# Designing a minibinder for a siderophore-interacting protein

The target is a siderophore-interacting protein from Taibaiella, or possibly one domain of it. The site combines a largely hydrophobic helical stretch with neighbouring strands and a glycine-rich loop.

Target sequence: MPSVPKWIGNVMESVFSGSFTPVTVDTVSLPDEGLKQVRFKGNFSKSNISFVPGQKIEFRVSDTDYRHYTPAYFNKEEGICDVLFYLHDQGPGSRWAAALKAGDETKLMGPGGRMRLDRQAAMHVVYGDETSLGLFQGMAHEAAHLKVPYFCIAEMDAAHQHWGHLVPAAIHAVEKHTAFKAYNAKNLLQQWLQDYKEPKEQIAFYLSGNARAIQEFRKALFSQGFKSSQVQADPYWSEGKHGL

Starting binder, 93 residues: DFDFFDDPDFQELFDFLDNNIPFNPGRYADALSKQLGISDDDEREFLRKFRRTGSRTNKDFFKAFTSFFPGLQDPIRALLRFMRDRFFEFGLR

This is the structural model for those sequences.
């Protein structure tokens, strides 16, 4: 999402406050450098809020900036929303998330968004990067609850390959290729498809992370005969753009 | 130019606001006046005129507001576009 004038954000918060839920930071942890886990607590039961894994929330991270995040865990009755922040730059979102400490107060909007586990599919394949760790955890948890198969491809920097073991999501980590978006992830997908014995029409794909990498991964899926109706995509970021 | 108050996508925004946010023109006018530098006297005059219309819709409020403050058409268009785009982009639609 691009920057917005401060006065618009102020009007939204003062007049349309019913769209926001107050939350407090309950706990903060740093599983590794550049990876921060935050538990938010709030009262989600007073509204007709529903959450399914794949949906996202939004924070006002500065006077002019908003950022979307996919919760790793969201429970309406407990009033809990867990977010895994990837602190990858000096942008407004990363600076804001890095400064969060227990007791801090903020507001979130949502949950919302169209991405969700397709309950009619027999197999679920999730693709993303370090910005997708919450999606991976949420989707894996839902797939386990529904007792359906799940396969996760995470394209991460070499320094983050061990992050696949920090998130209980059965993450298959591959390294980002320096020149070709989604190159190693596409190769892993091809190896996995060679062993897949069920009807491919029953596979649902969930693509997240870098916008150009998503486009390359989608192109590879279509060249394999998968239909657009089998693919959900939600770009989280792109080079040179502020917030998506 | 294009009358965005008649755009179907803005009509969905106005319907959402009318159905989900209590209509309070005094609260709207106060918030807008604080952020857009409208004097208390001008705010009161606008509200007096608007209330005489009997309207209780967000569409009519913003049409009346931009008519009374014609120099604020562009700021108000930006506010409404921001809200509409969140419907489409954030998936509240």
């Amino acid at each position: 999402m691009p920057s917005v004038p401060k006065w618009i954000g102020n009007v939204m918060e003062s007049v349309f406050s019913g769209s926001f839920t107050p939350v407090t930071v309950d706990t903060v942890s740093l599983p590794d450098e550049g990876l921060k886990q935050v538990r938010f607590k709030g009262n989600f039961s007073k509204s007709n809020i529903s959450f399914v894994p794949g949906q996202k929330i939004e924070f006002r991270v500065s006077d002019t900036d908003y950022r979307h995040y996919t919760p790793a865990y969201f429970n309406k009755e407990e009033g809990i929303c867990d977010v895994l922040f990837y602190l990858h730059d000096q942008g407004p979102g990363s600076r804001w998330a890095a400064a969060l400490k227990a007791g801090d107060e903020t507001k979130l909007m949502g949950p919302g968004g169209r991405m969700r586990l397709d309950r009619q599919a027999a197999m679920h394949v999730v693709y993303g990067d370090e910005t997708s760790l919450g999606l991976f955890q949420g989707m894996a948890h839902e797939a386990a609850h529904l007792k359906v198969p799940y396969f996760c491809i995470a394209e991460m920097d070499a320094a983050h390959q061990h992050w696949g073991h920090l998130v209980p999501a059965a993450i298959h980590a591959v390294e980002k290729h320096t020149a070709f978006k989604a190159y190693n992830a596409k190769n892993l997908l091809q190896q996995w498809l060679q062993d897949y014995k069920e009807p491919k029409e029953q596979i649902a794909f969930y693509l997240s992370g870098n916008a150009r990498a998503i486009q390359e991964f989608r192109k590879a899926l279509f060249s394999q005969g998968f239909k657009s109706s089998q693919v959900q995509a939600d770009p989280y970021w792109s080079e040179g753009k502020h917030g998506l | 130019d294009f009358d965005f108050f008649d755009d179907p996508d803005f009509q969905e925004l106005f319907d959402f606001l009318d159905n989900n946010i209590p209509f309070n023109p005094g609260r709207y006018a106060d918030a807008l006046s604080k952020q857009l530098g409208i004097s208390d006297d001008d705010e009161r005059e606008f509200l007096r005129k608007f209330r005489r219309t009997g309207s209780r819709t967000n569409k009519d409020f913003f049409k009346a507001f931009t008519s009374f403050f014609p120099g604020l058409q562009d700021p108000i268009r930006a506010l409404l576009r921001f809200m509409r785009d969140r419907f489409f982009e954030f998936g509240l639609r």

All structures and binding effects here are computed, not measured. Each step edits the parent, the best binder so far.

## The strands and glycine-rich loop

Q: Step 1 makes Q35→Y, F90→S and G91→H. Binder Q35 hydrogen-bonds to target N10, F90 lies against the target's strands and loop, and G91 grazes target G113. What happens?

A: Computed binding drops sharply, and no reliable pose emerges. Losing the F90 ring is a plausible cause, though the edits cannot be separated.

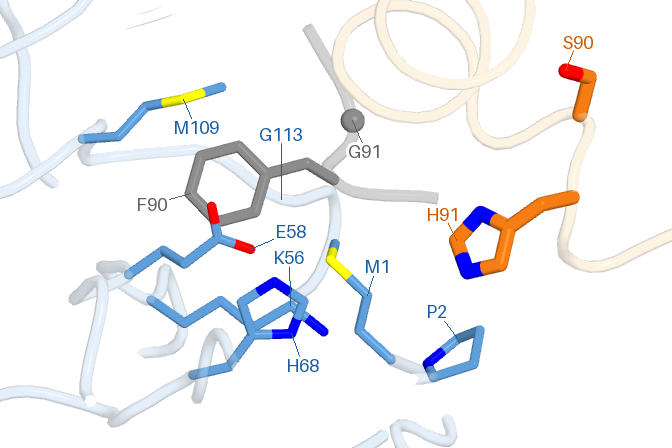
F90→S and G91→H overlaid on the parent's pose near target K56, E58 and G113, with old side chains gray, new ones orange and target residues blue. Each close-up shows one of several predicted models, with close polar atoms joined by dashes; the text goes by what most predictions agree on, which may be fewer bonds.

Q: Step 2 pairs L36→D, at a contact with target W7, with F90→H, beside target I57 and M109. How does it fare?

A: It ranks far worse, with an uncertain placement. Both edits put polar groups at hydrophobic contacts, which may be costly.

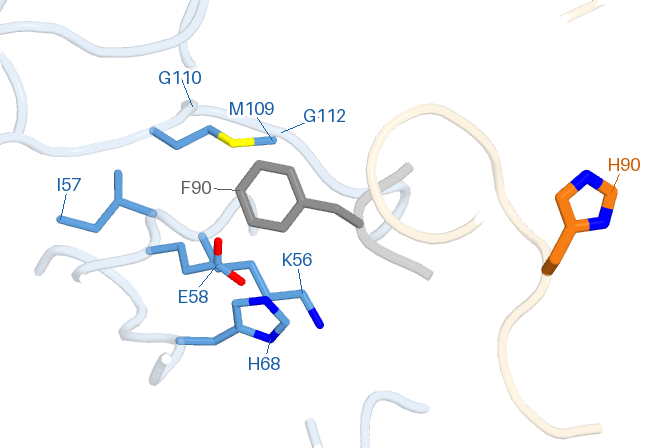
F90→H overlaid on the parent's pose by target I57, H68 and M109.

Q: Step 3 combines Q35→H, F82→Y and R86→H. Besides the bond to target N10, this involves F82's packing on target V4, I8, M12 and Y66, and R86's salt bridge to target E58. What follows?

A: The combination is predicted to be very damaging and has no dependable pose. Shorter, mostly neutral histidines may fail to replace the polar links.

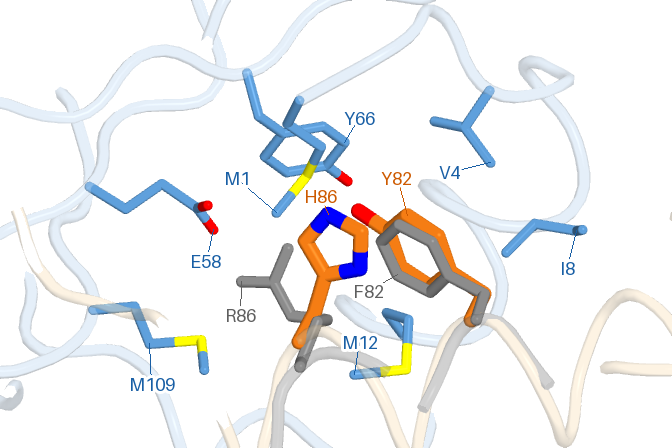
F82→Y and R86→H overlaid on the parent's pose near target M12, E58 and Y66.

Q: Step 4 makes only R86→Y, where the arginine touches target E58 and M109. What is the effect?

A: Predicted binding is reduced. Tyrosine keeps both neighbours and adds target M1 and M12, but this packing apparently cannot repay the lost salt bridge.

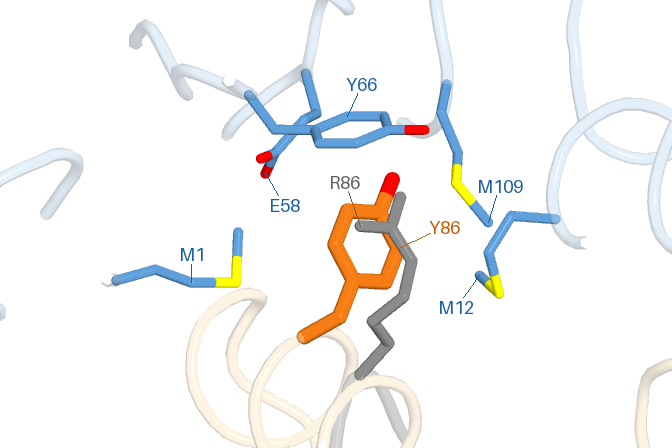
R86→Y among target M1, M12, E58 and M109.

Q: Step 5 tries L32→S, E89→N and F90→W. Binder L32 rests on target V11, E89 brushes target M1, and F90 covers target G110 and G112. How does it rank?

A: It ranks much worse and cannot be placed with confidence. Serine gives up hydrophobic surface, and tryptophan may crowd the loop. The starting design remains the parent.

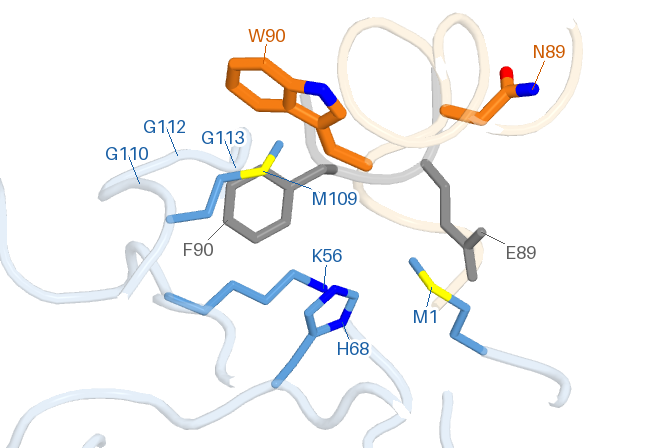
F90→W and E89→N overlaid on the parent's pose near target M1, M109 and G112.

## The target's helical face

Q: Step 6 makes P75→Q and L79→F. Both old residues touch target W7, and L79 also meets target I8 and V11. What results?

A: Computed binding goes up, and both edits enter the parent. The contacts persist, while F79 also reaches target F16. The larger ring may fill this hydrophobic surface better, although Q75 could contribute.

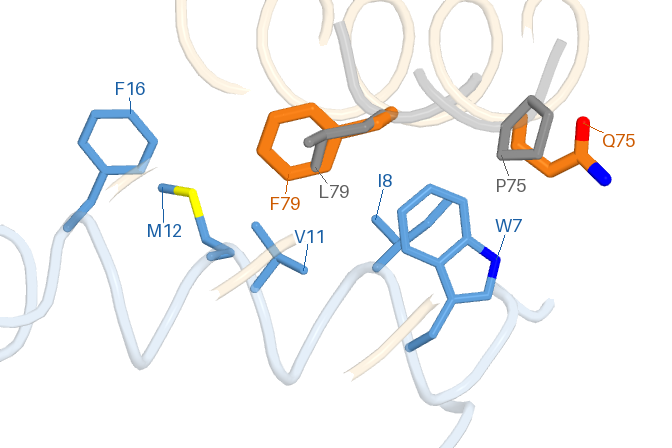
L79→F and P75→Q against target W7, I8, V11 and F16.

Q: Step 7 joins L32→N, at target V11, with R93→F, which removes a positive charge near target R114. What is the net effect?

A: The variant is expected to be a weaker binder. F93 finds target M12 and F16, but N32 only skims target W7 and V11, and binder E89 leaves target H68. Those losses may outweigh the gain.

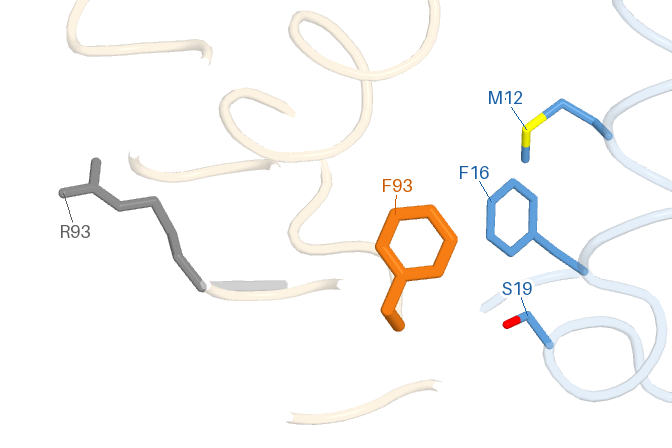
R93→F near target M12, F16 and S19, with the parent overlaid on the new pose.

Q: Step 8 makes L17→I and I21→L, both contacts of target F16, plus L32→M at target V11. Do such conservative edits matter?

A: The design ranks worse. Each new residue keeps the same partner, so the contacts do not explain the decline.

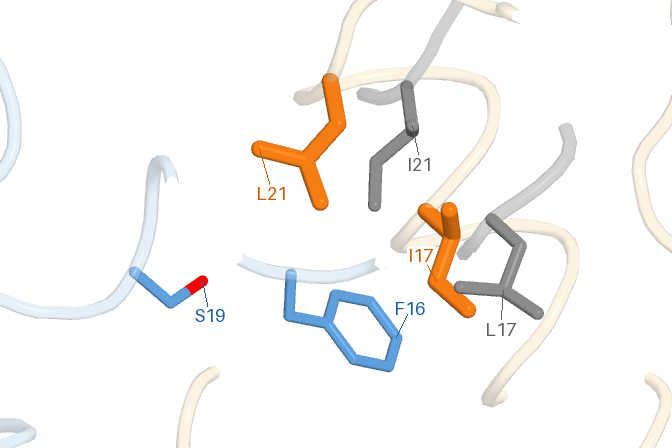
I21→L and L17→I beside target F16 and S19.

Q: Step 9 makes R27→K, Q35→E and G91→F. Binder R27 now grazes target S14, V15 and S17, Q35 bonds to target N10, and G91 skims target G113. What happens?

A: Predicted binding is improved, and all three edits are kept. K27 packs on target V15, E35 preserves the hydrogen bond, and F91 has no consistent partner. Binder A31, F87 and E89 gain target V11, F16 and K56, respectively. The overall fit may be closer, but no single edit can be credited.

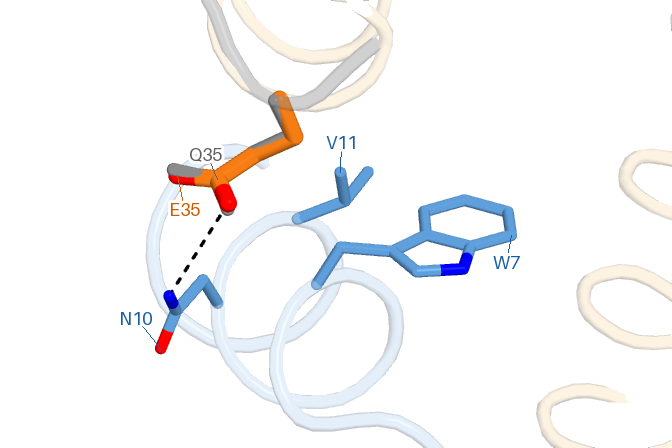
Q35→E next to target W7, N10 and V11.

Q: Step 10 tries L17→G, E35→D and F87→H. The old residues meet the target at F16, at N10, and at M12 and F16, respectively. How does it fare?

A: Computed binding falls steeply, leaving no trustworthy pose. Glycine removes packing and can loosen a helix, aspartate shortens the reach, and histidine adds polarity. Any of these could contribute.

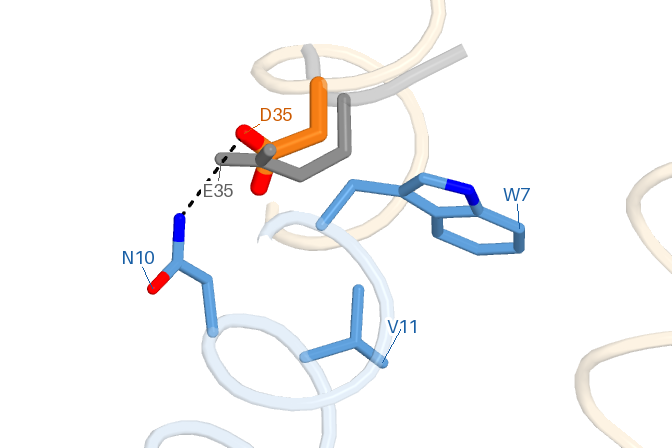
E35→D beside target W7, N10 and V11.

## Polar links and the helical rim

Q: Step 11 makes R86→T. The arginine lies along target Y66 and M109 and pairs with target E58. What follows?

A: The edit is predicted to be highly damaging. Threonine touches only target M1, and binder E89 loses target K56 and H68. Unlike tyrosine, it forfeits the strand packing as well as the salt bridge, which may explain the larger drop.

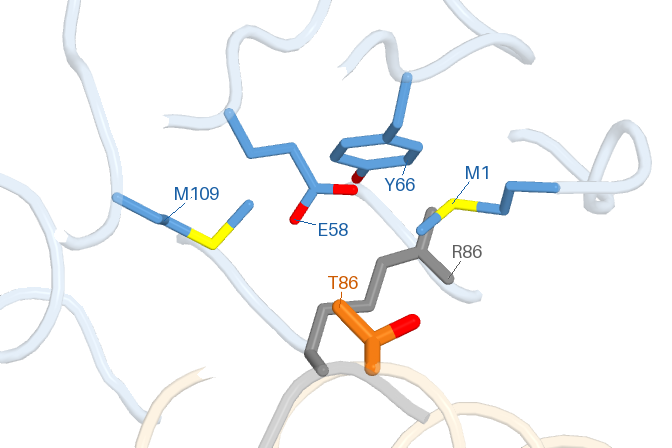
R86→T near target M1, E58, Y66 and M109.

Q: Step 12 makes L32→R, E35→F and F79→W. All three old residues touch target V11, and E35 also bonds to target N10. What results?

A: The variant ranks far worse, with its pose in doubt. Added bulk and charge may overcrowd target V11, and phenylalanine cannot supply the hydrogen bond.

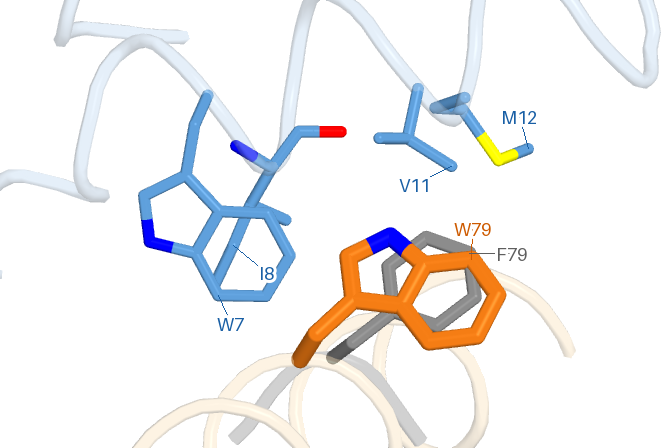
F79→W overlaid on the parent's pose by target W7, I8, V11 and M12.

Q: Step 13 makes I21→Y, in a binder loop touching target F16. How does it compare?

A: It is expected to be a stronger binder and becomes the parent. Y21 keeps target F16 and extends to G18 and S19. Binder F87 trades target F16 for S19, which F91 also reaches. The longer aromatic side chain probably covers this rim more fully.

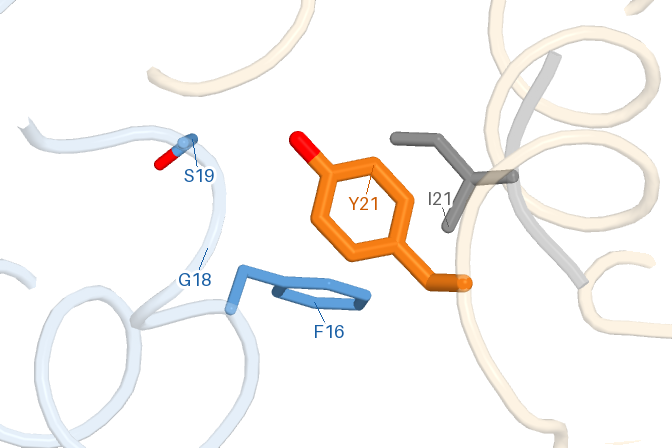
I21→Y against target F16, G18 and S19.

Q: Step 14 pairs L36→Y, at target W7, with R93→K, near target R114. What is the effect?

A: Predicted binding is greatly reduced, and no convincing pose is found. Since lysine keeps the charge, tyrosine's bulk is the likelier culprit, though it is not tested alone.

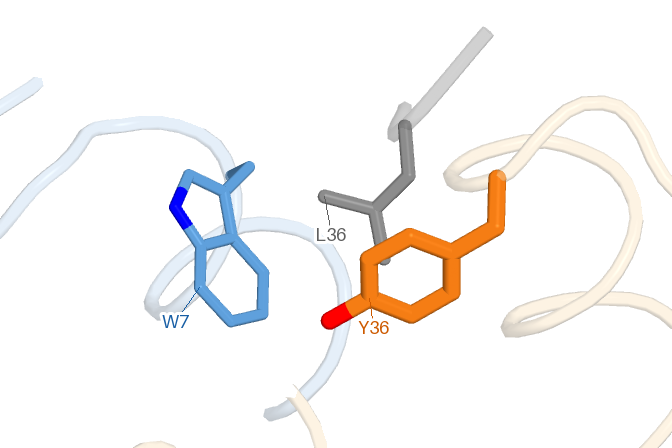
L36→Y overlaid on the parent's pose beside target W7.

Q: Step 15 makes E35→T. The glutamate packs on target W7, N10 and V11 and hydrogen-bonds to N10. How does it rank?

A: It ranks much worse. Threonine retains target W7 and V11 but loses N10, while binder Y28 and A31 lose target F16 and V11, respectively. It is probably too short for the bond, and its branching suits helices poorly.

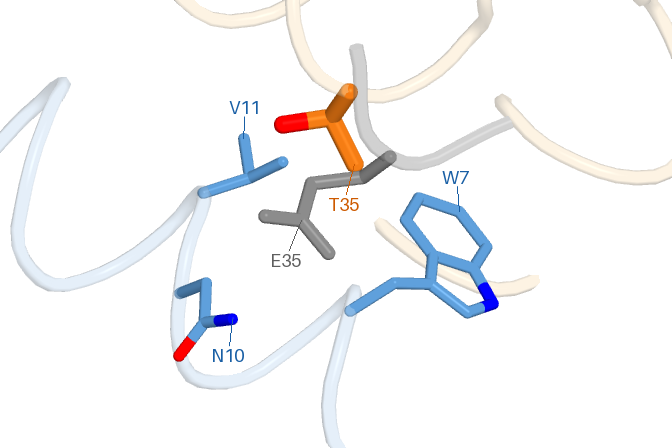
E35→T near target W7, N10 and V11.

## What the target wants

The best design comes from step 13 and carries Y21, K27, E35, Q75, F79 and F91. It ranks far better than the start, with a confidently predicted interface.

Final sequence: DFDFFDDPDFQELFDFLDNNYPFNPGKYADALSKELGISDDDEREFLRKFRRTGSRTNKDFFKAFTSFFPGLQDQIRAFLRFMRDRFFEFFLR

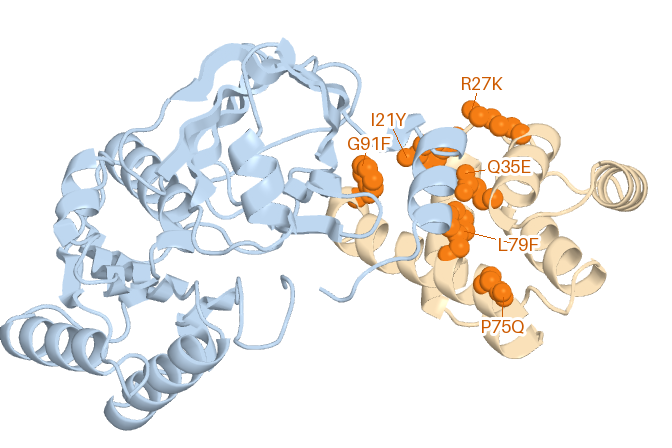
The final complex, with the target pale blue, the binder pale orange and side chains that differ from the start as orange spheres.

The predictions favor hydrophobic cover for target W7, I8, V11, M12 and F16, supplied by binder L17, L32, L36, F79, F82, M83 and F87, with tyrosine at 21 extending it to target S19. Binder F90 lies against the strands and loop in every improved design, although it is never edited alone.

They also favor long polar side chains at two binder positions: arginine at 86 to pair with target E58, and glutamate or glutamine at 35 to bond with target N10.

Avoid threonine at 35 or 86 and tyrosine at 86. With less certainty, because the edits come in groups, the predictions also disfavor polar residues at 32, 36 and 90, tyrosine at 36, and tryptophan at 79 or 90.